# Design review of a nanobody against a Salmonella enterica fimbrial subunit

Target, the fimbrial subunit: MTLQDEFASLFTAAGQTAGDKDFTIELENCDANVYSSVQARFEGTLDGTDATILKNEDDAENIGVQILDKSSTPMTFNDLQAWSAAVALTEGVTELSMPFTARYISTAVPVKSGTVDATATFYLQYN

Starting nanobody: EVQLVESGGGLVQAGGSLRLSCAASGSTFGRYATRWYRQAPGKQRELVASINSKGKLTYVDSVKGRFTISRDNAENTLYLQMNSLKPEDTAVYYCWDSDGGIVTLLYWGQGTQVTVSS

Predicted complex (target, then binder):
């Protein structure tokens, strides 16, 4: 994803967020007769000591990536107990979309325009 | 849906070489970043090498000068040339191709096993 010069210049201090973009984890073959909800946790390479910020693996600088769950709570990465807000499984449903939001967060200023590419692994818990 | 299949692993003596391949099917291969990861026994998975969308190469310090990442867009294939192999390079190796989103979600398949004997 390309961070344009005009957008990069809007960051004036560390810790500012922008560029919210929704995505989903799509689940198929769910068994709602056995389970009533599903949650996700995430792992990835951190930008620094803040466990909510993924490192950018491309050439934009002083910018990281956060993932928010459906309750707009930033996910804590690499934490076995940091599960997302539960997404309900309705009886008879075999497919589910789990909503999340990705966003930029500045880690220093000035933010340098360029490509942003962060990666994460996810794990599911059925309840 | 894109499938990525790793191959080329095996058993090799220290100081030897291997070339790993990653074949992609039905994708936007080469338009975005591509990467190799590895996971050694009892360790977390780590990024080994990448090519970004503009062709910039990045390597983890432990493999710099020994490994070379490359891609062949005509064959939709990502390569990792591994020279001067060491026992600490023993791991399962995985390839991955970015889809151009802000965040890319990774899931892990079989990979290809590389074993370096002393």
């Amino acid at each position: 994803m390309t961070l344009q010069d005009e957008f990069a210049s809007l960051f004036t201090a560390a810790g500012q967020t922008a560029g919210d973009k929704d995505f989903t984890i799509e689940l198929e073959n769910c068994d709602a007769n056995v389970y009533s909800s599903v949650q996700a946790r995430f792992e990835g390479t951190l930008d620094g000591t803040d466990a909510t910020i993924l490192k950018n693996e491309d050439d934009a600088e002083n910018i990281g990536v956060q993932i928010l769950d459906k309750s707009s709570t930033p996910m804590t990465f690499n934490d076995l107990q940091a599960w997302s807000a539960a997404v309900a499984l309705t009886e008879g449903v075999t497919e589910l979309s789990m909503p999340f939001t990705a966003r930029y967060i500045s880690t220093a200023v000035p933010v340098k325009s360029g490509t942003v590419d962060a990666t994460a692994t996810f794990y599911l818990q059925y309840n | 849906e894109v499938q990525l299949v790793e191959s080329g692993g095996g058993l090799v003596q220290a100081g030897g070489s291997l070339r790993l391949s990653c074949a992609a099917s039905g994708s936007t291969f080469g338009r975005y970043a591509t990467r190799w990861y590895r996971q050694a026994p009892g360790k977390q998975r780590e990024l080994v090498a990448s090519i970004n969308s503009k062709g910039k190469l990045t390597y983890v310090d432990s493999v710099k000068g020994r490994f070379t990442i490359s891609r062949d867009n005509a064959e939709n294939t990502l390569y990792l040339q591994m020279n001067s192999l060491k026992p600490e390079d023993t791991a399962v190796y995985y390839c991955w191709d970015s889809d151009g989103g802000i965040v890319t979600l990774l899931y892990w398949g079989q990979g290809t096993q590389v074993t370096v004997s002393s």

The site combined a target strand around Asp117 to Phe122, neighbouring hydrophobic side chains and an acidic loop, Glu57 to Asp59. The binder's CDR3 paired with the strand through backbone hydrogen bonds from Ile102, Thr104 and Leu106, while Ile102, Val103 and Leu105 met the hydrophobic surface. Binder Arg35 formed a salt bridge with target Asp117.

All structures and binding effects described here were computed, not measured. Numbering is sequential along each chain and follows no antibody scheme.

## 1. N52L

The CDR2 edit N52L gave a predicted gain and became the running best. Asn52 had hydrogen-bonded to target Asp58, whereas leucine only rested against it. New hydrogen bonds joined binder Arg35 to the backbone of target Glu57, and binder Ser98 to target Asp117, perhaps outweighing the one lost.

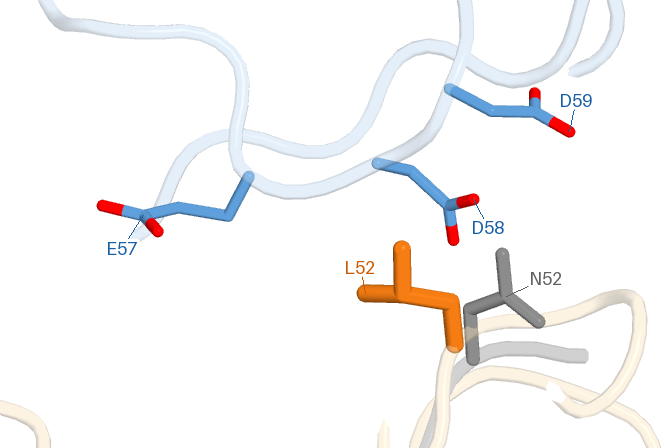
N52L beside target Glu57, Asp58 and Asp59, with the old side chain gray, the new one orange and target residues blue. Each close-up shows one of several predicted models, with close polar atoms joined by dashes; the text goes by what most predictions agree on, which may be fewer bonds.

## 2. T104I and Y107A

With T104I and Y107A in CDR3, predicted binding was much weaker, and neither was kept. Thr104 had hydrogen-bonded to target Asp117, and Tyr107 had lain against target Phe122. The candidate could not be placed reliably; losing the hydroxyl, the ring or both may have mattered.

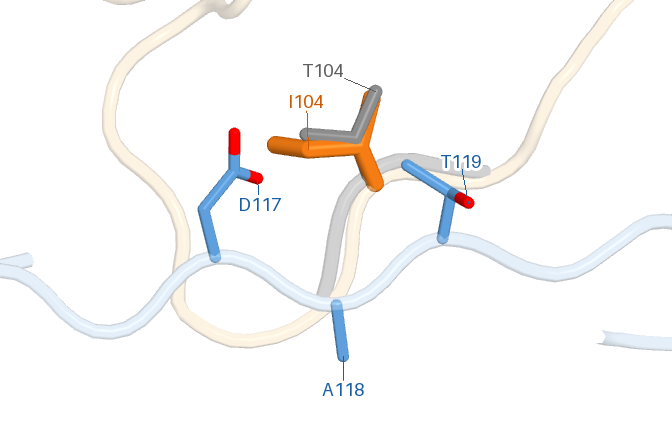
T104I with target Asp117, Ala118 and Thr119.

## 3. L52Q and L105S

Combining L52Q in CDR2 with L105S in CDR3 brought a large predicted loss, and the pair was dropped. Leu52 had contacted target Asp58, and Leu105 target Phe23 and Ile25. Both became polar at once, and no dependable structure emerged to help separate their effects.

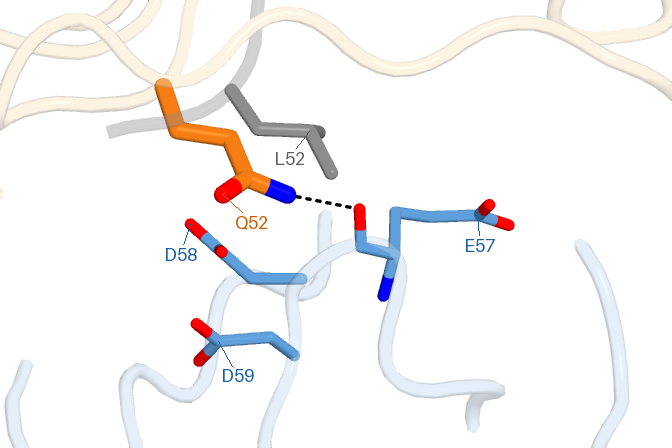
L52Q near target Glu57, Asp58 and Asp59.

## 4. L105S

On its own, L105S had a strongly negative predicted effect and was discarded. The binding geometry was again uncertain. Small, polar serine probably could not cover target Phe23 and Ile25 as leucine had. This edit could account for the previous loss, leaving the effect of L52Q unknown.

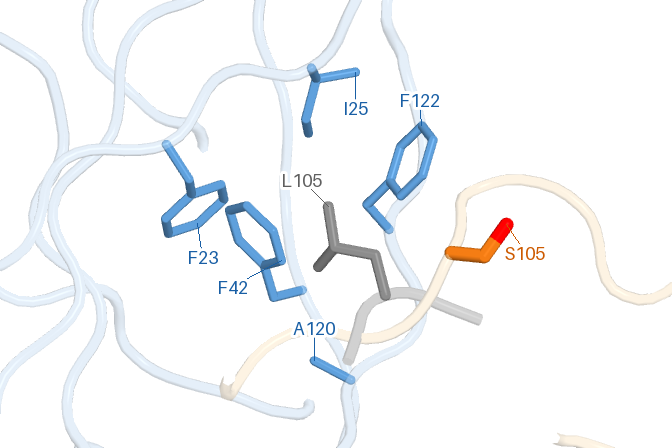
L105S overlaid on the earlier design's pose, among target Phe23, Ile25, Phe42 and Phe122.

## 5. W96N and L106W

The modelled interaction got stronger with W96N and L106W in CDR3, and both joined the running best. Trp96 had made no consistent target contact, while Asn96 grazed target Thr119. Trp106 gave up leucine's packing against target Thr119 and Ala120, but kept the backbone bond to Ala120 and added one to target Thr121. Better strand pairing may have helped, though neither edit was tested alone.

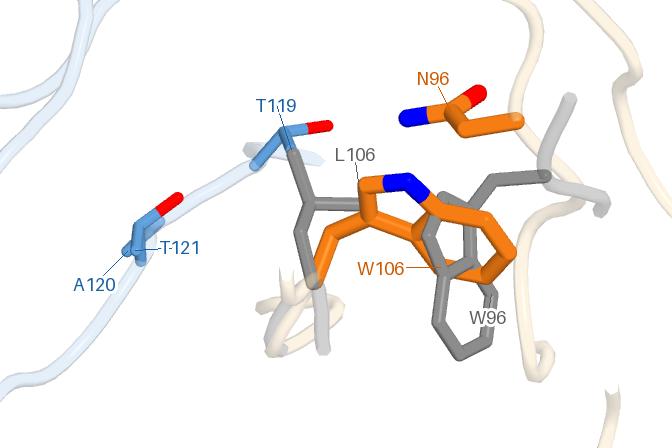
L106W and W96N along target Thr119, Ala120 and Thr121.

## 6. L105Y

The L105Y candidate was expected to be a much weaker binder and was set aside. Leu105 had nestled among target Phe23, Ile25 and Phe122. Tyrosine yielded no trustworthy pose, and its rigid ring and polar hydroxyl plausibly suited this hydrophobic pocket poorly.

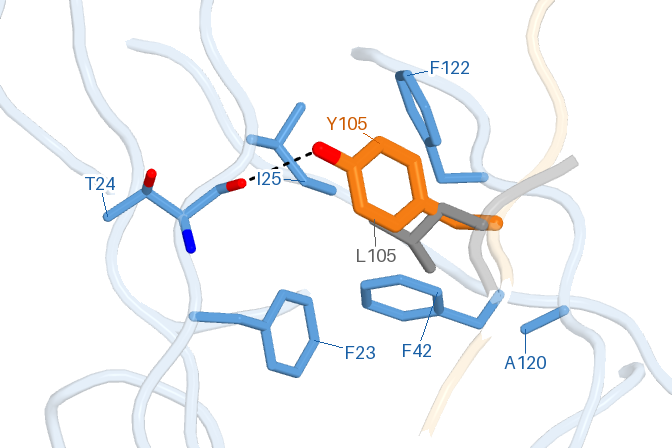
L105Y among target Phe23, Ile25, Phe42 and Phe122.

## 7. R35Y

R35Y in CDR1 made predicted binding much weaker, so arginine stayed. Arg35 had formed salt bridges with target Asp58 and Asp117 and bonded to the backbone of Glu57. Tyrosine offered only a hydrogen bond to Asp117, and binder Leu105 lost contact with target Phe122. New contacts from binder Arg45 to target Thr121 and binder Trp108 to target Tyr123 apparently could not replace the positive charge.

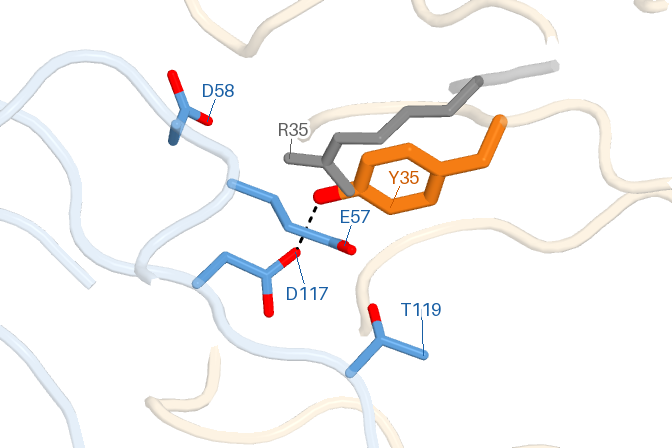
R35Y facing target Glu57, Asp58, Asp117 and Thr119.

## 8. S53Y

A large predicted loss followed S53Y in CDR2, which was not retained. Ser53 had hydrogen-bonded to target Asp58 and Thr115. The new complex was unresolved, but tyrosine's hydroxyl probably lay too far from the backbone to reproduce those bonds.

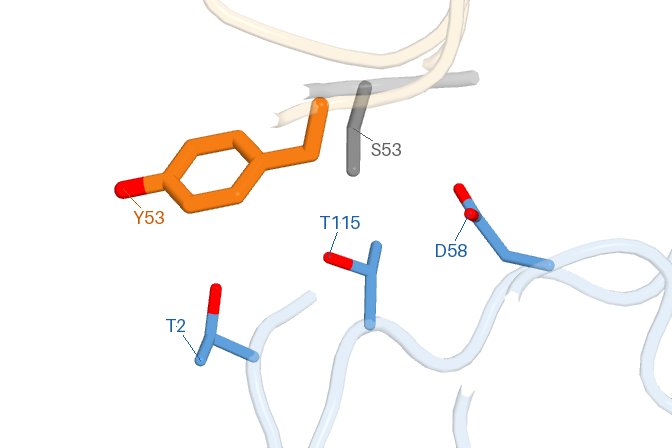
S53Y with target Thr2, Asp58 and Thr115.

## 9. L52I and L105F

For L52I with L105F, the predicted effect was strongly negative, and the running best stood. Ile52 touched target Asp59 as well as Asp58. Phe105 kept target Phe23 and Phe122, lost Ile25, and reached Phe42, Ile67 and Ala120. These broader contacts did not explain the loss. Crowding by the ring was possible, but neither edit was isolated.

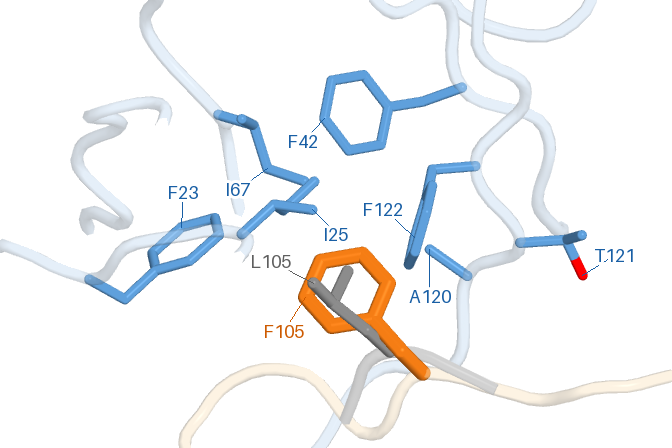
L105F surrounded by target Phe23, Ile25, Phe42, Ile67, Ala120 and Phe122.

## 10. R35E and L52W

R35E and L52W together made the modelled interaction much weaker, and both were dropped. No reliable pose was found. Glutamate put a negative charge where Arg35 had paired with target Asp58 and Asp117, and tryptophan added bulk beside Asp58. Either could have contributed.

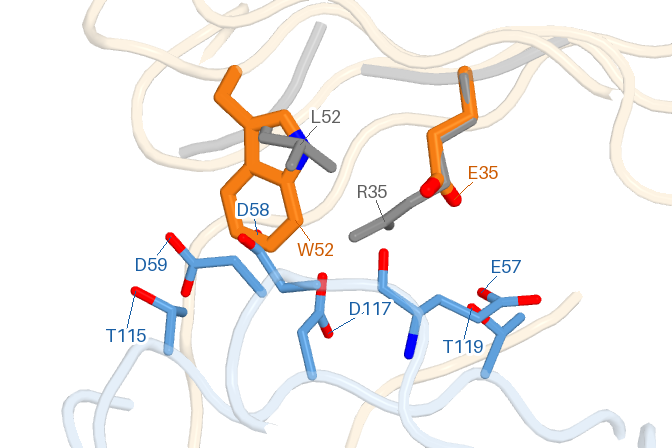
R35E and L52W overlaid on the earlier design's pose, near target Glu57, Asp58, Asp59 and Asp117.

## 11. R35V and Y107I

The candidate carrying R35V and Y107I was expected to be a far weaker binder and went no further. Its placement was uncertain. Tyr107 had only brushed target Phe122, so losing the Arg35 salt bridges seemed the likelier cause, although the pair could not establish that.

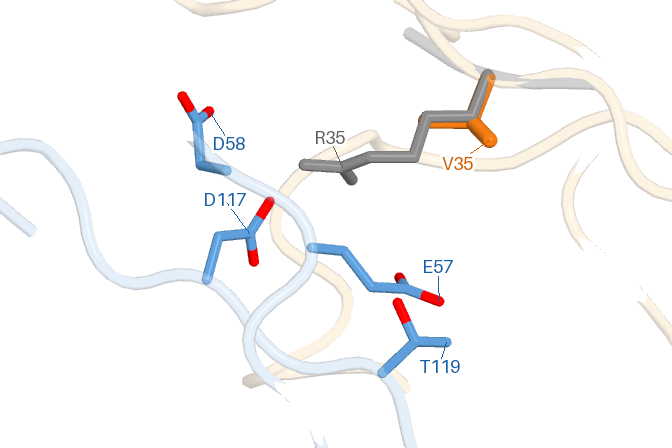
R35V overlaid on the earlier design's pose, with target Glu57, Asp58, Asp117 and Thr119.

## 12. L105I

Predicted binding was stronger with L105I, which entered the running best. Isoleucine still met target Phe23 and Phe122 but exchanged Ile25 for Phe42. Binder Asn96 gained a hydrogen bond to target Thr119, and binder Val103 a contact with target Ala118. Isoleucine matches leucine in size but branches nearer the backbone, a strand-favoring shape that may have seated CDR3 better.

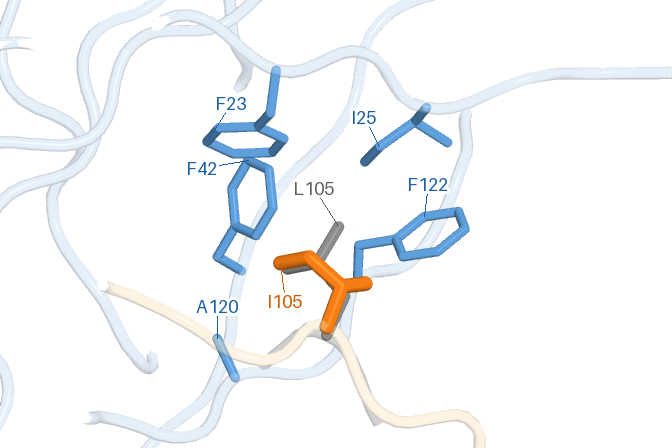
L105I among target Phe23, Ile25, Phe42 and Phe122.

## 13. A33G

A33G in CDR1 produced a large predicted loss and was rejected. Ala33 had only lightly touched target Asp58 and Asp117, which hardly explained why the candidate lacked a settled pose. Glycine may have loosened the backbone near binder Arg35.

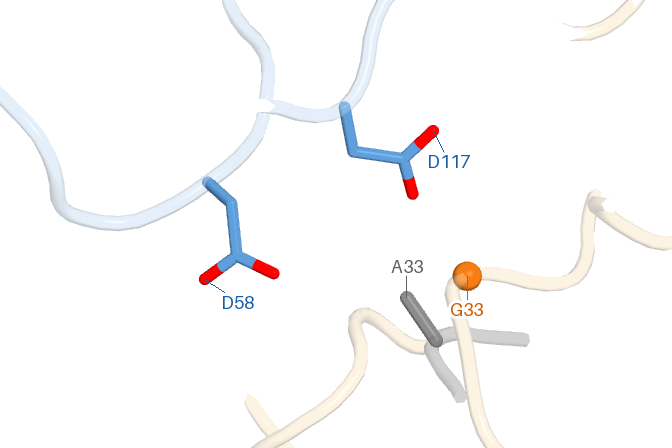
A33G beside target Asp58 and Asp117.

## 14. S53L

The predicted effect of S53L was strongly negative, so serine remained. As with tyrosine, the binder could not be confidently positioned. Leucine's side chain cannot hydrogen-bond to target Asp58 or Thr115, and the two results suggested a need for a small polar residue.

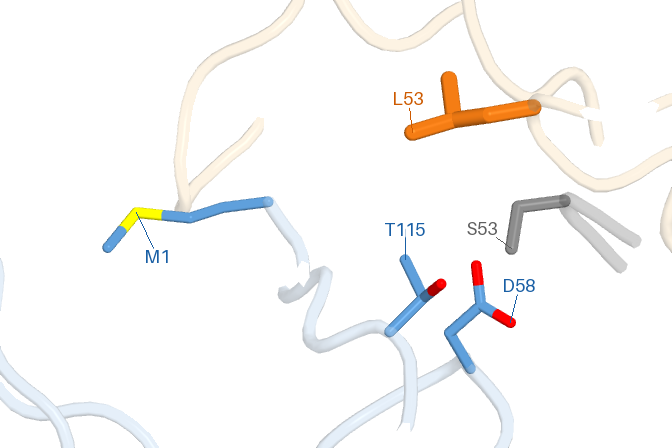
S53L with target Met1, Asp58 and Thr115.

## 15. V103M

With V103M in CDR3, the modelled interaction got much weaker, and the edit was discarded. Val103 had sat against target Phe23 and Ala118. Methionine gave no dependable structure; though hydrophobic, it may have been too long or flexible for the space.

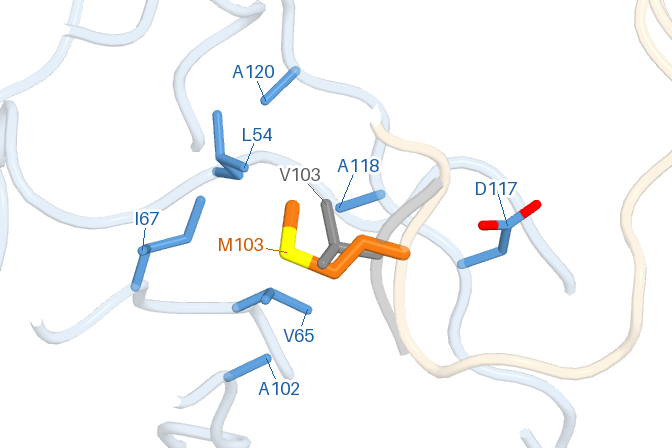
V103M near target Leu54, Val65, Ile67 and Ala118.

## 16. G101N and Y107V

G101N and Y107V in CDR3 yielded a predicted gain, and both were carried forward. Asn101 kept glycine's glancing contacts with target Met1, Val116 and Asp117 and added one with Lys21. Val107 merely skimmed target Thr121 and Phe122, where tyrosine had rested on Phe122. Binder Thr104 also lost its hydrogen bond to target Asp117. The contacts did not explain the gain, and neither edit could take sole credit.

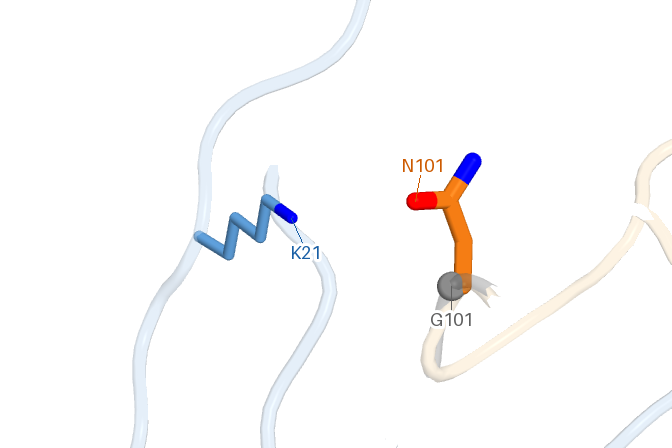
G101N beside target Lys21.

## 17. R35E

R35E alone left predicted binding much weaker and was not adopted. Arg35 had by now formed salt bridges with target Glu57, Asp58 and Asp117. Glutamate gave no credible pose, consistent with repulsion from this acidic cluster.

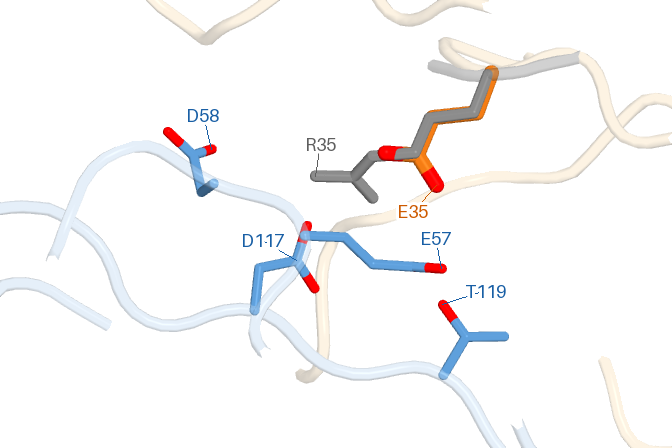
R35E overlaid on the earlier design's pose, facing target Glu57, Asp58, Asp117 and Thr119.

## 18. G100P

G100P in CDR3 had a negative predicted effect, leaving the running best unchanged. Gly100 had shared a backbone hydrogen bond with target Met1, which proline only grazed, perhaps because it restricts the backbone and lacks an amide hydrogen. Binder Asn101 and Thr104 gained hydrogen bonds to target Lys21 and Asp117, respectively. However, binder Asn96 lost its bond to target Thr119, and binder Val103 its contact with target Ile67.

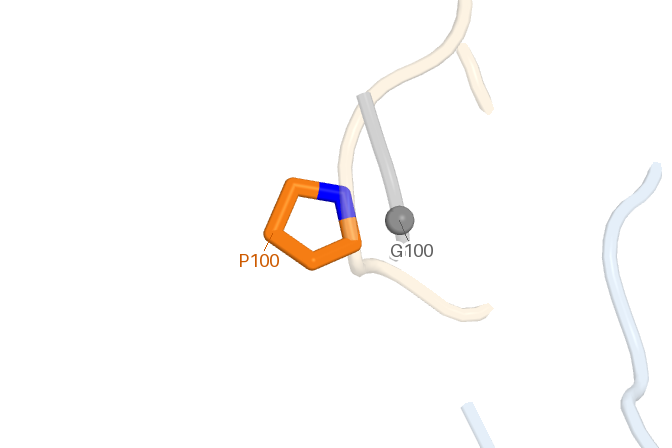
G100P, with no target residue near enough to be drawn.

## The resulting design

The best design overall was candidate 16, carrying N52L, W96N, G101N, L105I, L106W and Y107V. It was expected to be a much stronger binder than the start, and its interface was modelled with confidence.

Final sequence: EVQLVESGGGLVQAGGSLRLSCAASGSTFGRYATRWYRQAPGKQRELVASILSKGKLTYVDSVKGRFTISRDNAENTLYLQMNSLKPEDTAVYYCNDSDGNIVTIWVWGQGTQVTVSS

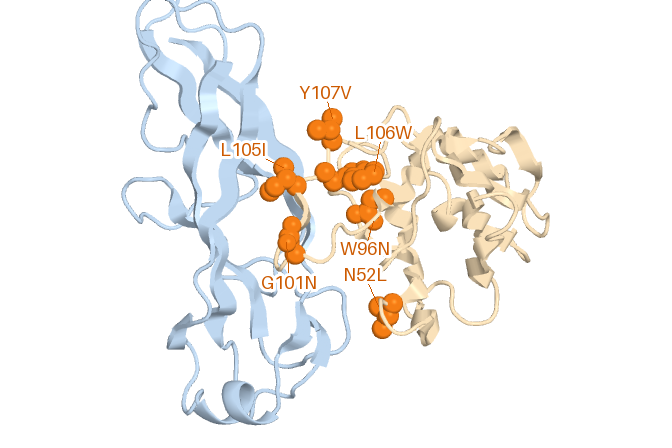
The whole final complex, with the target pale blue, the binder pale orange and side chains that differ from the start as orange spheres.

## What this target wants

The predictions favored a CDR3 that paired like a strand, with binder positions 102, 104 and 106 bonding to the backbone of target Ala118 and Ala120, and binder Gly100 to target Met1. Branched aliphatic side chains at binder 102, 103 and 105 covered the hydrophobic surface. Isoleucine did best at 105, while Ile102 was never varied.

At the acidic patch, the predictions favored positive Arg35, small polar Ser53, Ala33 and Leu52 on the binder. Binder Tyr37, Lys54 and Ser98 also made polar contacts, with target Glu57, Asp59 and Asp117 respectively, but went untested.

Single edits argued against tyrosine or glutamate at binder 35, bulk at 53, glycine at 33, proline at 100, methionine at 103, and serine or tyrosine at 105. Binder positions 96, 101, 104, 106 and 107 changed only in paired edits, so their individual preferences remained open.